The target was a metal-binding protein from Phenylobacterium, possibly one domain of it. Its site comprised strands near the C-terminus and neighbouring loops, where arginines lay among hydrophobic side chains.

Target sequence: MKDLSRRDAIWALVIAGLAPARALAESPFTVYRTAGCQCCQAWVSQMESAGYRPRTVIVDDLADVRLRYKIPADLAACHTAVIHGYVVEGHVPAEDVKALLRQRPQAIGIAVPGMPAGAPGMEQADGSREAFITLLLLDGGRRRIFARH

Starting binder sequence: QPPFSFEDYEEEMYIMAKYFDEEDVEEEADEFYEEYKEKGLTGMSRKEFKKEFKAFYREMRKKRQ

Structure prediction before any mutation:
Amino acid sequence: MKDLSRRDAIWALVIAGLAPARALAESPFTVYRTAGCQCCQAWVSQMESAGYRPRTVIVDDLADVRLRYKIPADLAACHTAVIHGYVVEGHVPAEDVKALLRQRPQAIGIAVPGMPAGAPGMEQADGSREAFITLLLLDGGRRRIFARH
Amino acid sequence: QPPFSFEDYEEEMYIMAKYFDEEDVEEEADEFYEEYKEKGLTGMSRKEFKKEFKAFYREMRKKRQ
């Protein structure tokens, strides 16, 4: 009768089953854009330089994406990003994305309206820039200043 | 010290005139008043500051229309 020795062997096999924690996936950073958008690619490259790993999704029309994420039409940009459940609309600086993820406000997300000269992906060859703001998007179409640039 | 002028906020007001409504500007006026106080500036109460801040917003909106 060797039933006890087999139970001891079972205990030894359990220890060998450790898996590395590094196999866990990071939270997605998704960028919706149309094909051929060069300023979108420039912005994505700056997010990569800041240590993010955006995944691009090519869509025919951003209107459906913006409706799904409740982005007001007057703030519509050439790309829509989503990270940790927040919307990041347009040419938002990486520092503002970092601040958003640190603060975790109760909000839809942040947006830079338009294409301000000097915003990330909108750098001018002569170094010119215009002032811009990053808006905080709240429920009910409400807006606050998130950052001034 | 240079004197305070609402024209010091012209860039911010230009952007708010385009993308914010009156209710949003009312909320921002409180934040700008706190900045005004933190700089040691005097001459306006919160109520006076907010009234002038909103008046500047309305003026800037008219220029954009």

All structures and changes in binding were computed, and none was confirmed by measurement. The helical minibinder had 65 residues, so every higher residue number below belongs to the target. Each step mutated the running best, and mutations were carried forward only where stated.

In step 1, engineered into the starting design, Glu12 to His and Glu31 to Asp tightened predicted binding. In the first helix, His12 gave up a salt bridge to target Arg148 but still packed against it, reached Ala131 and Ile133, and hydrogen-bonded to the His149 backbone. In the second helix, Asp31 gained a salt bridge to Arg144. Either could have helped, and both were kept.

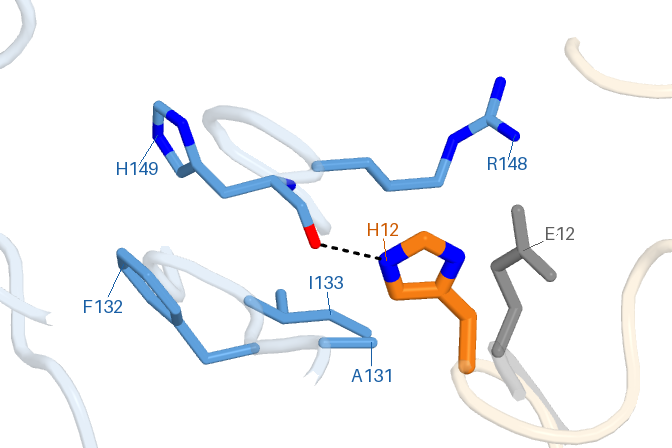
Glu12 to His near Ala131, Ile133, Arg148 and His149, with the old side chain gray, the new one orange and target residues blue. Throughout, dashed lines are the polar contacts of just the one model drawn; a bond that most other predictions lack is treated as absent in the text.

In step 2, Asp24 to Glu with Arg64 to Leu was beneficial for modelled binding. The longer acid retained the Arg142 salt bridge and the hydrogen bond to the Arg143 backbone, while its packing shifted from Arg143 to Arg142. Position 64 made no steady contact. The contacts did not clearly explain the gain, and both mutations were kept.

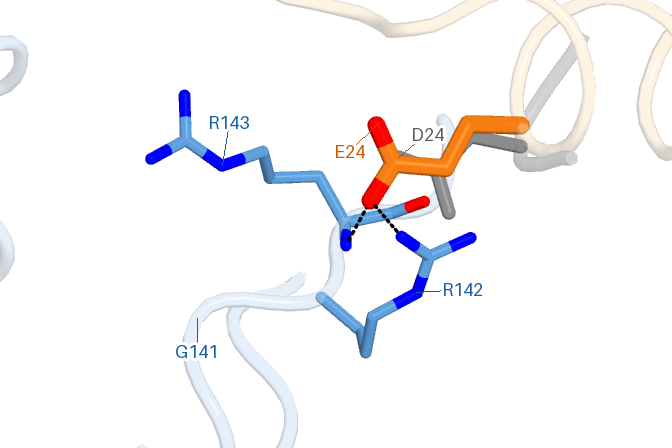
Asp24 to Glu beside Gly141, Arg142 and Arg143.

In step 3, benchmarked against the running best, the variant with Phe20 to Met and Glu27 to Ile ranked lower for predicted binding. Phe20, in the loop between the first two helices, had lain against Leu135, Arg143, Arg144 and Ile145. Met20 lost Arg143, suggesting that a broad ring filled this surface better. Ile27 touched Arg144, as the glutamate had.

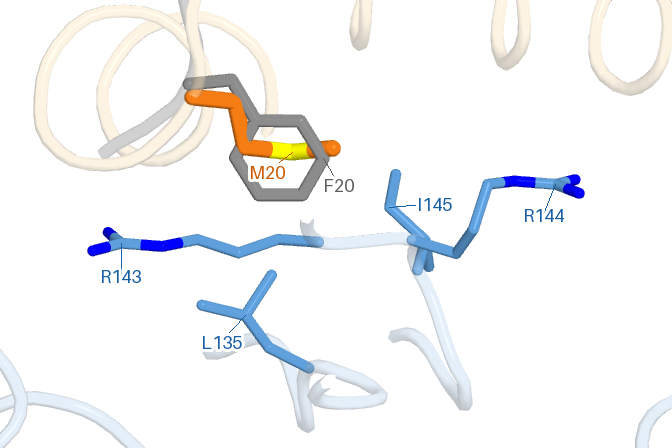
Phe20 to Met near Leu135, Arg143, Arg144 and Ile145, with the old binder laid onto the new pose.

In step 4, computed binding after His12 to Asp, Met16 to Glu, Glu28 to Trp and Phe32 to Val was greatly reduced. No reliable complex emerged. Met16, Glu28 and Phe32 had all packed against target Ile145, and His12 had hydrogen-bonded to the Phe132 and His149 backbones, so several supports were probably disturbed together.

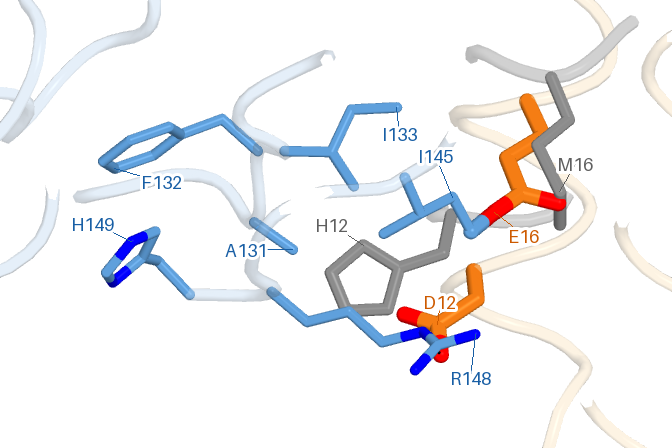
His12 to Asp and Met16 to Glu near Phe132, Ile133, Ile145 and His149.

In step 5, introducing Glu24 to Asp and Glu28 to Met greatly loosened predicted binding. Asp24 preserved the polar contacts of Glu24. Met28 still packed against Arg144 and Ile145, but without a carboxylate it lost the Arg144 salt bridge and the hydrogen bond to the Ile145 backbone. That loss was the likelier cause, although His12 also lost its bond to Phe132.

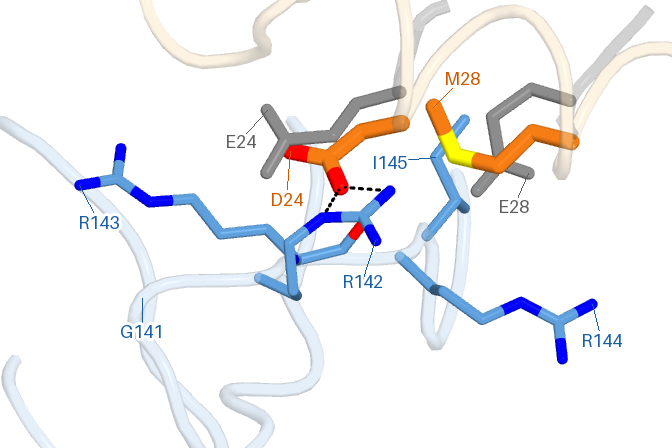
Glu24 to Asp and Glu28 to Met along Arg142, Arg143, Arg144 and Ile145.

In step 6, the combination of Ser5 to Val, Asp8 to Lys, Glu11 to Arg and Glu26 to Asp was neutral for modelled binding. Arg11 added a salt bridge to target Glu130, whereas Lys8 lost contact with Ala131, and these effects may have offset each other. Positions 5 and 26 stayed off the interface.

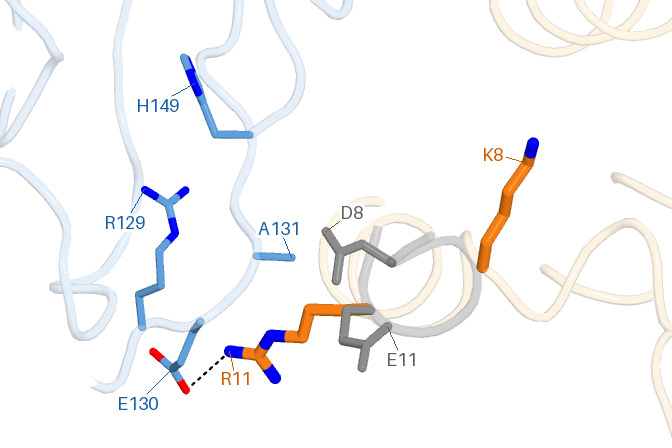
Glu11 to Arg and Asp8 to Lys near Glu130 and Ala131.

In step 7, the variant with Pro3 to Ser, Asp8 to Pro, Glu35 to Asp and Tyr36 to Ala ranked about equally with the running best for predicted binding. The shorter Asp35 still paired with Arg148. Pro8 no longer touched Ala131, apparently at little cost, and positions 3 and 36 had no lasting contacts.

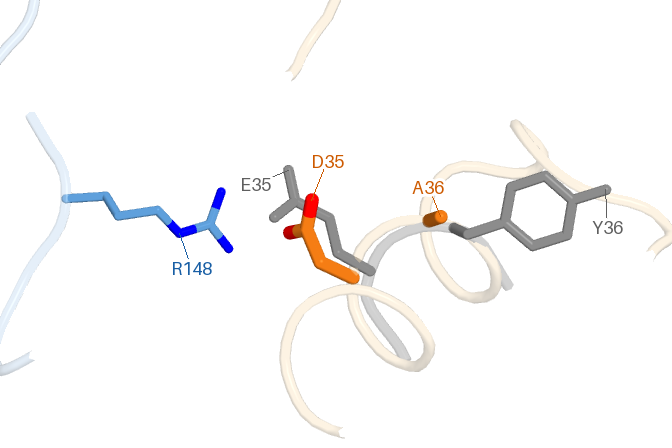
Glu35 to Asp and Tyr36 to Ala, with target Arg148.

In step 8, computed binding after Met16 to Thr and Glu28 to Asp fell sharply, and the binder could not be placed with confidence. Both side chains became shorter. Threonine may have covered Ile145 poorly, and aspartate, despite its charge, may have fallen short of Arg144 and the Ile145 backbone.

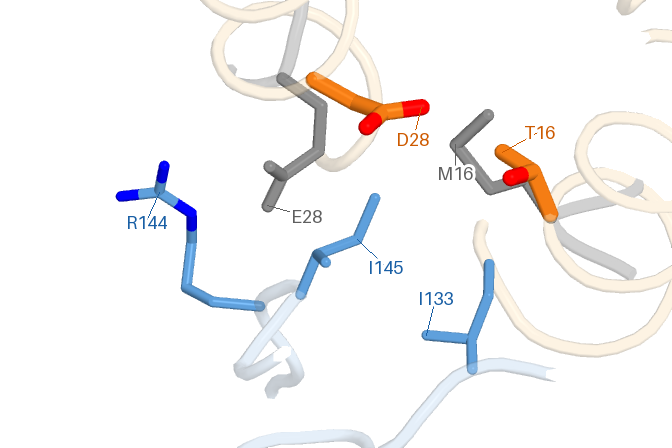
Glu28 to Asp and Met16 to Thr near Ile133, Arg144 and Ile145, with the variant laid onto the earlier pose.

In step 9, engineered into the running best, Asp8 to Tyr, Phe32 to Tyr, Glu35 to Asp and Lys51 to Arg greatly loosened predicted binding. Tyr32 still rested on Ile145 and Arg148, and position 51 remained off the interface. However, Tyr8 left Ala131, Asp35 lost the Arg148 salt bridge, and His12 lost its Phe132 hydrogen bond. No single cause could be assigned.

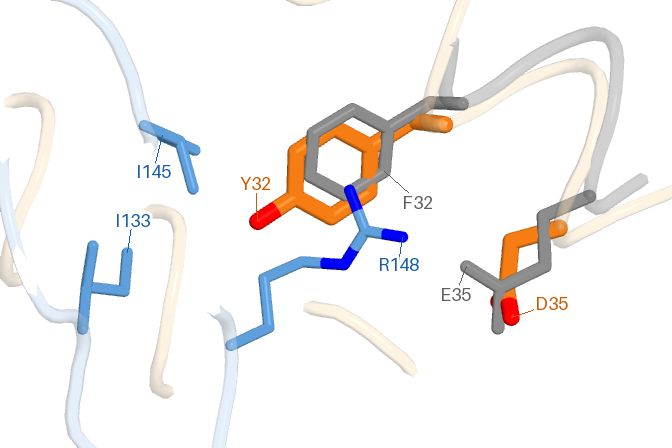
Phe32 to Tyr and Glu35 to Asp near Ile133, Ile145 and Arg148.

In step 10, the set of Glu7 to Gln, Glu11 to Arg, Glu27 to Ile and Lys62 to Arg was beneficial for modelled binding. Arg11 replaced an acid near target Glu130 with a complementary charge and formed a salt bridge, this time with Asp8 retained. Ile27 maintained packing on Arg144, while positions 7 and 62 made no steady contact. Binder Phe4 also reached His149, and His12 packed more broadly, against Ala131 and Phe132. The gain could not be apportioned, and all four mutations were kept.

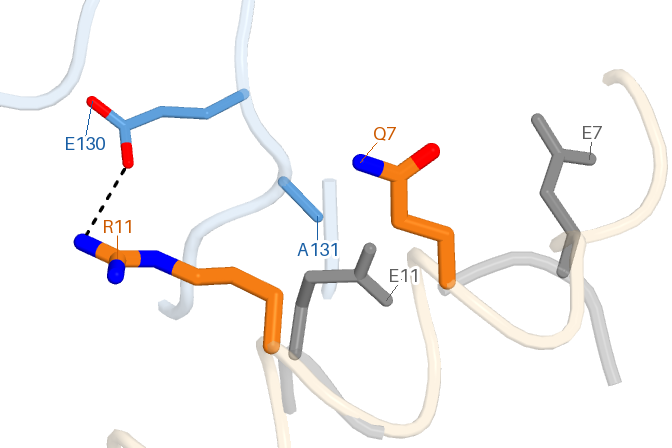
Glu11 to Arg and Glu7 to Gln, with Glu130 and Ala131.

In step 11, benchmarked against the running best, the variant with Gly43 to Asp and Met60 to Phe ranked about equally for predicted binding. These positions, in a loop and the third helix, did not engage the target before or after.

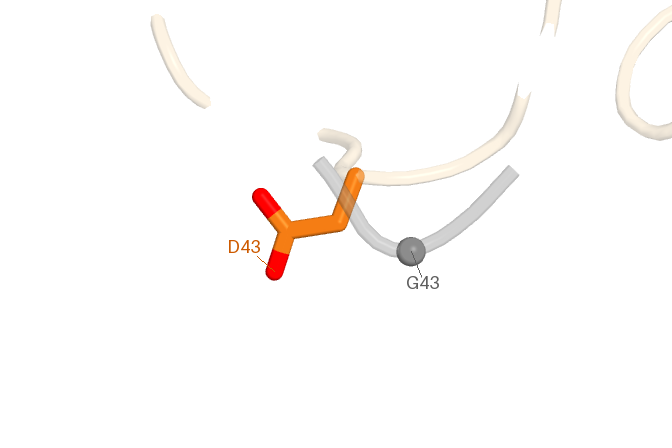
Gly43 to Asp, with no target residue close enough to be drawn.

In step 12, computed binding after His12 to Leu and Ile27 to Glu was reduced. Leucine matched the packing of histidine but could not supply its hydrogen bonds to the Phe132 and His149 backbones. Glu27 gained a salt bridge to Arg144, so the missing hydrogen bonds seemed the likelier explanation.

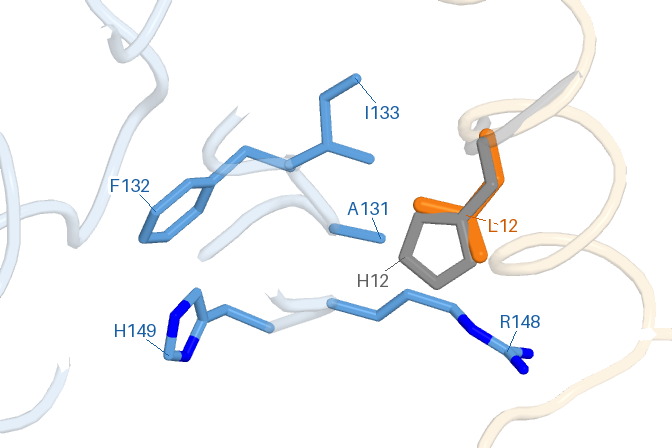
His12 to Leu among Ala131, Phe132, Ile133, Arg148 and His149.

In step 13, introducing His12 to Leu, Ile27 to Glu, Tyr36 to Leu and Phe56 to Lys greatly loosened predicted binding. Glu27 again paired with Arg144, but Leu12 now only grazed Ile133 and Arg148. Positions 36 and 56 did not contact the target, so the larger drop than in step 12 may have reflected disturbed packing within the binder. Alanine had been tolerated at 36, making the charge at 56 more suspect.

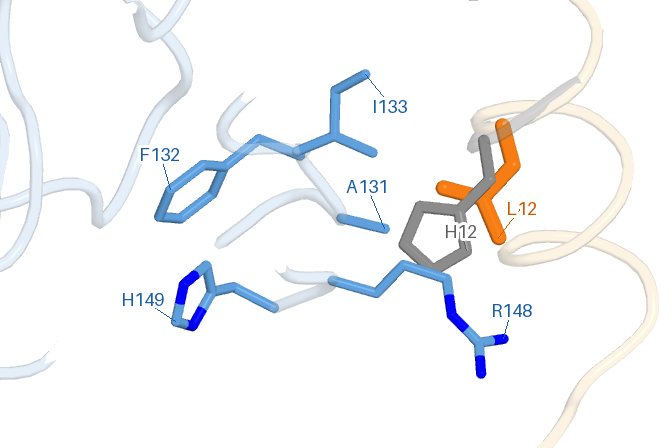
His12 to Leu near Ala131, Phe132, Ile133, Arg148 and His149.

In step 14, Tyr19 to Glu with Glu24 to Asn was strongly detrimental for modelled binding. Tyr19, at the end of the first helix, had packed against Asp74, Leu75 and Pro113 and hydrogen-bonded through its backbone to Arg143. Glu19 formed a salt bridge to Arg143 but lost Leu75 and brought negative charge close to Asp74. Asn24 lost the bond to the Arg143 backbone and scarcely reached that residue. Both changes plausibly contributed.

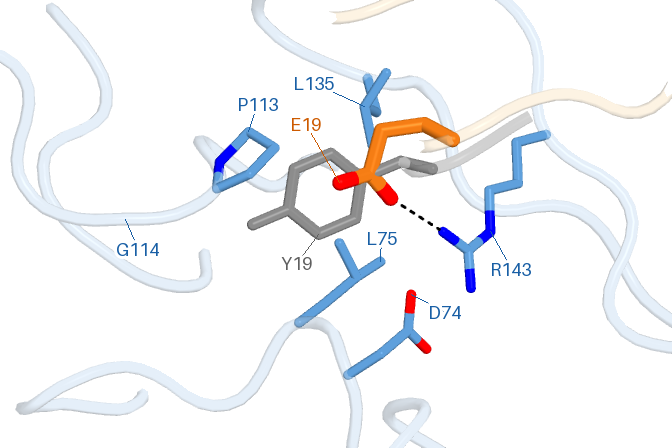
Tyr19 to Glu near Asp74, Leu75, Pro113, Leu135 and Arg143.

In step 15, the variant with Arg11 to Gln and Met16 to Arg ranked far below the running best for predicted binding. It had no dependable docked structure. Glutamine removed the charge that had paired with Glu130, and arginine put a charge where methionine had met the hydrophobic Ile145, on an already basic surface.

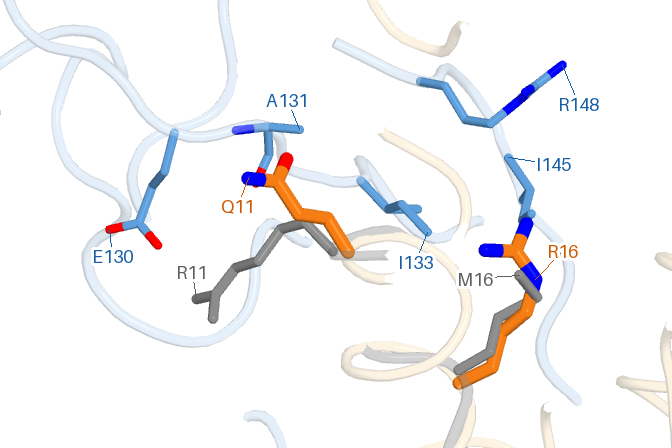
Met16 to Arg and Arg11 to Gln near Glu130, Ile133, Ile145 and Arg148, with the variant laid onto the earlier pose.

In step 16, computed binding after His12 to Glu and Phe20 to Val was greatly reduced. Glu12 recovered the original Arg148 salt bridge but lost the hydrogen bonds to the target backbone and much of the packing. The small Val20 touched only Arg143, giving up Leu135, Arg144 and Ile145. The salt bridge apparently could not offset these losses.

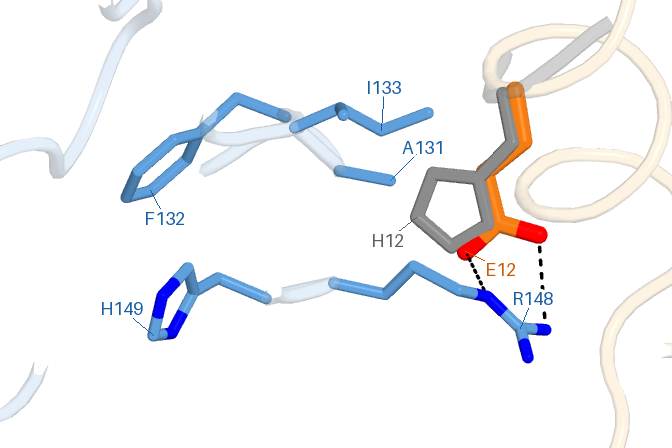
His12 to Glu beside Phe132, Ile133, Arg148 and His149.

In step 17, engineered into the running best, Met16 to Trp, Phe20 to Tyr, Glu24 to Asp and Glu28 to Met greatly loosened predicted binding. The binder's position was unresolved. The last two mutations had already fared badly together in step 5, so the effect of bulkier side chains near Ile145 could not be judged separately.

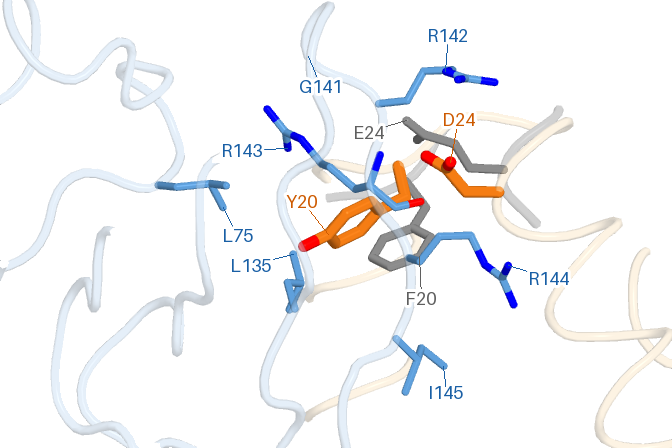
Phe20 to Tyr and Glu24 to Asp near Leu135 and Arg142 through Ile145, with the variant laid onto the earlier pose.

In step 18, Phe32 to Tyr with Glu35 to Asp was neutral for modelled binding. Tyr32 preserved the packing on Ile145 and Arg148, and Asp35 the Arg148 salt bridge, although His12, Met16 and Asp31 lost some contact. This suggested that the drop in step 9 involved Tyr8 or Arg51, though the parent designs differed.

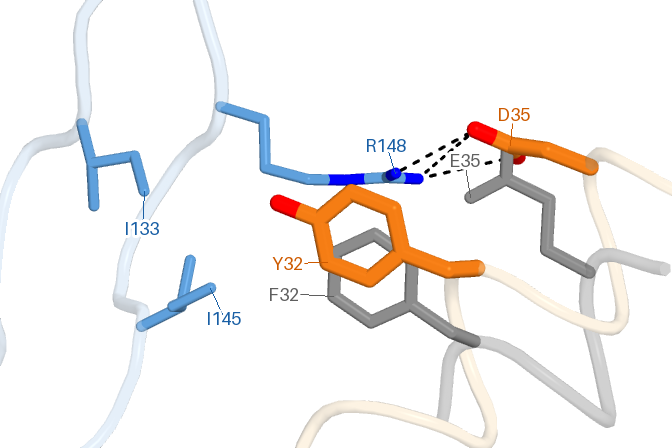
Phe32 to Tyr and Glu35 to Asp beside Ile133, Ile145 and Arg148.

In step 19, benchmarked against the running best, the variant with Met16 to Asp and Tyr19 to Phe ranked far lower for predicted binding. No trustworthy complex was obtained. Phenylalanine kept the ring that had met Leu75 and Pro113, so the charge introduced beside Ile145 seemed more damaging, but loss of the tyrosine hydroxyl was not tested alone.

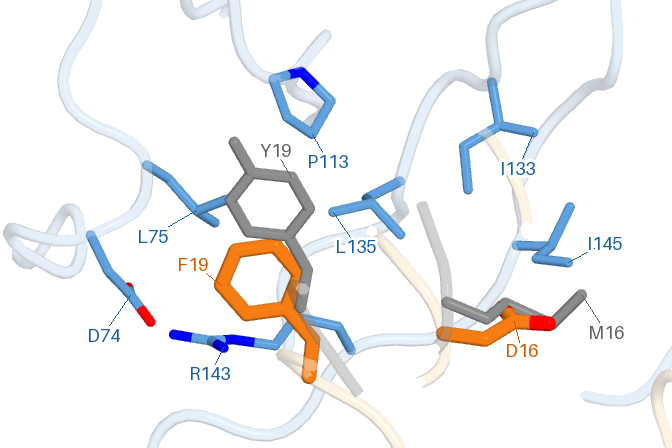
Tyr19 to Phe and Met16 to Asp near Asp74, Leu75, Pro113 and Ile145.

The overall best was the design from step 10, which had a confidently modelled interface and far better predicted binding than the start. It carried Gln7, Arg11, His12, Glu24, Ile27, Asp31, Arg62 and Leu64.

Final binder sequence: QPPFSFQDYERHMYIMAKYFDEEEVEIEADDFYEEYKEKGLTGMSRKEFKKEFKAFYREMRRKLQ

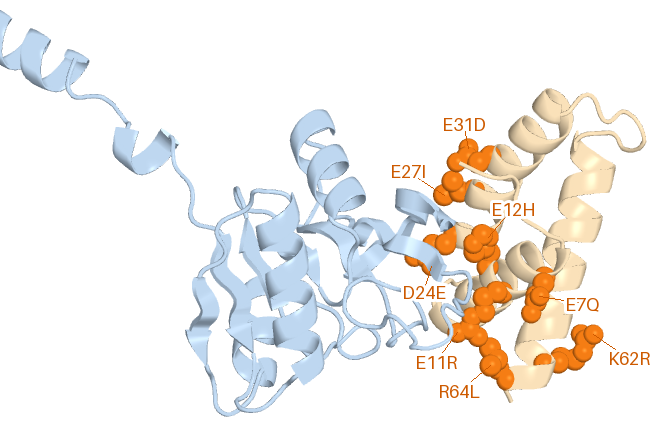
The whole final complex, with the target pale blue, the binder pale orange and side chains differing from the start shown as orange spheres.

The predictions favored hydrophobic packing around target Ile133, Leu135 and Ile145, secured by hydrogen bonds to the target backbone. On the binder, this meant Ile15, Met16 and Phe20, with Tyr19 against Leu75 and Pro113 and an aromatic ring at 32. Histidine suited position 12, where it both packed and hydrogen-bonded, and glutamate suited 24 and 28, where it reached the Arg143 and Ile145 backbones. Complementary charges completed the interface, with Asp31 facing Arg144, an acid at 35 facing Arg148, and Arg11 facing Glu130.

The predictions disfavored charged or short polar side chains at 16, smaller ones at 20, an acid at 19 near Asp74, replacement of His12 or Glu28, and possibly a charge at 56. A new salt bridge did not appear to repay lost packing or backbone hydrogen bonds. Because every step combined mutations, these preferences remained inferences about individual positions.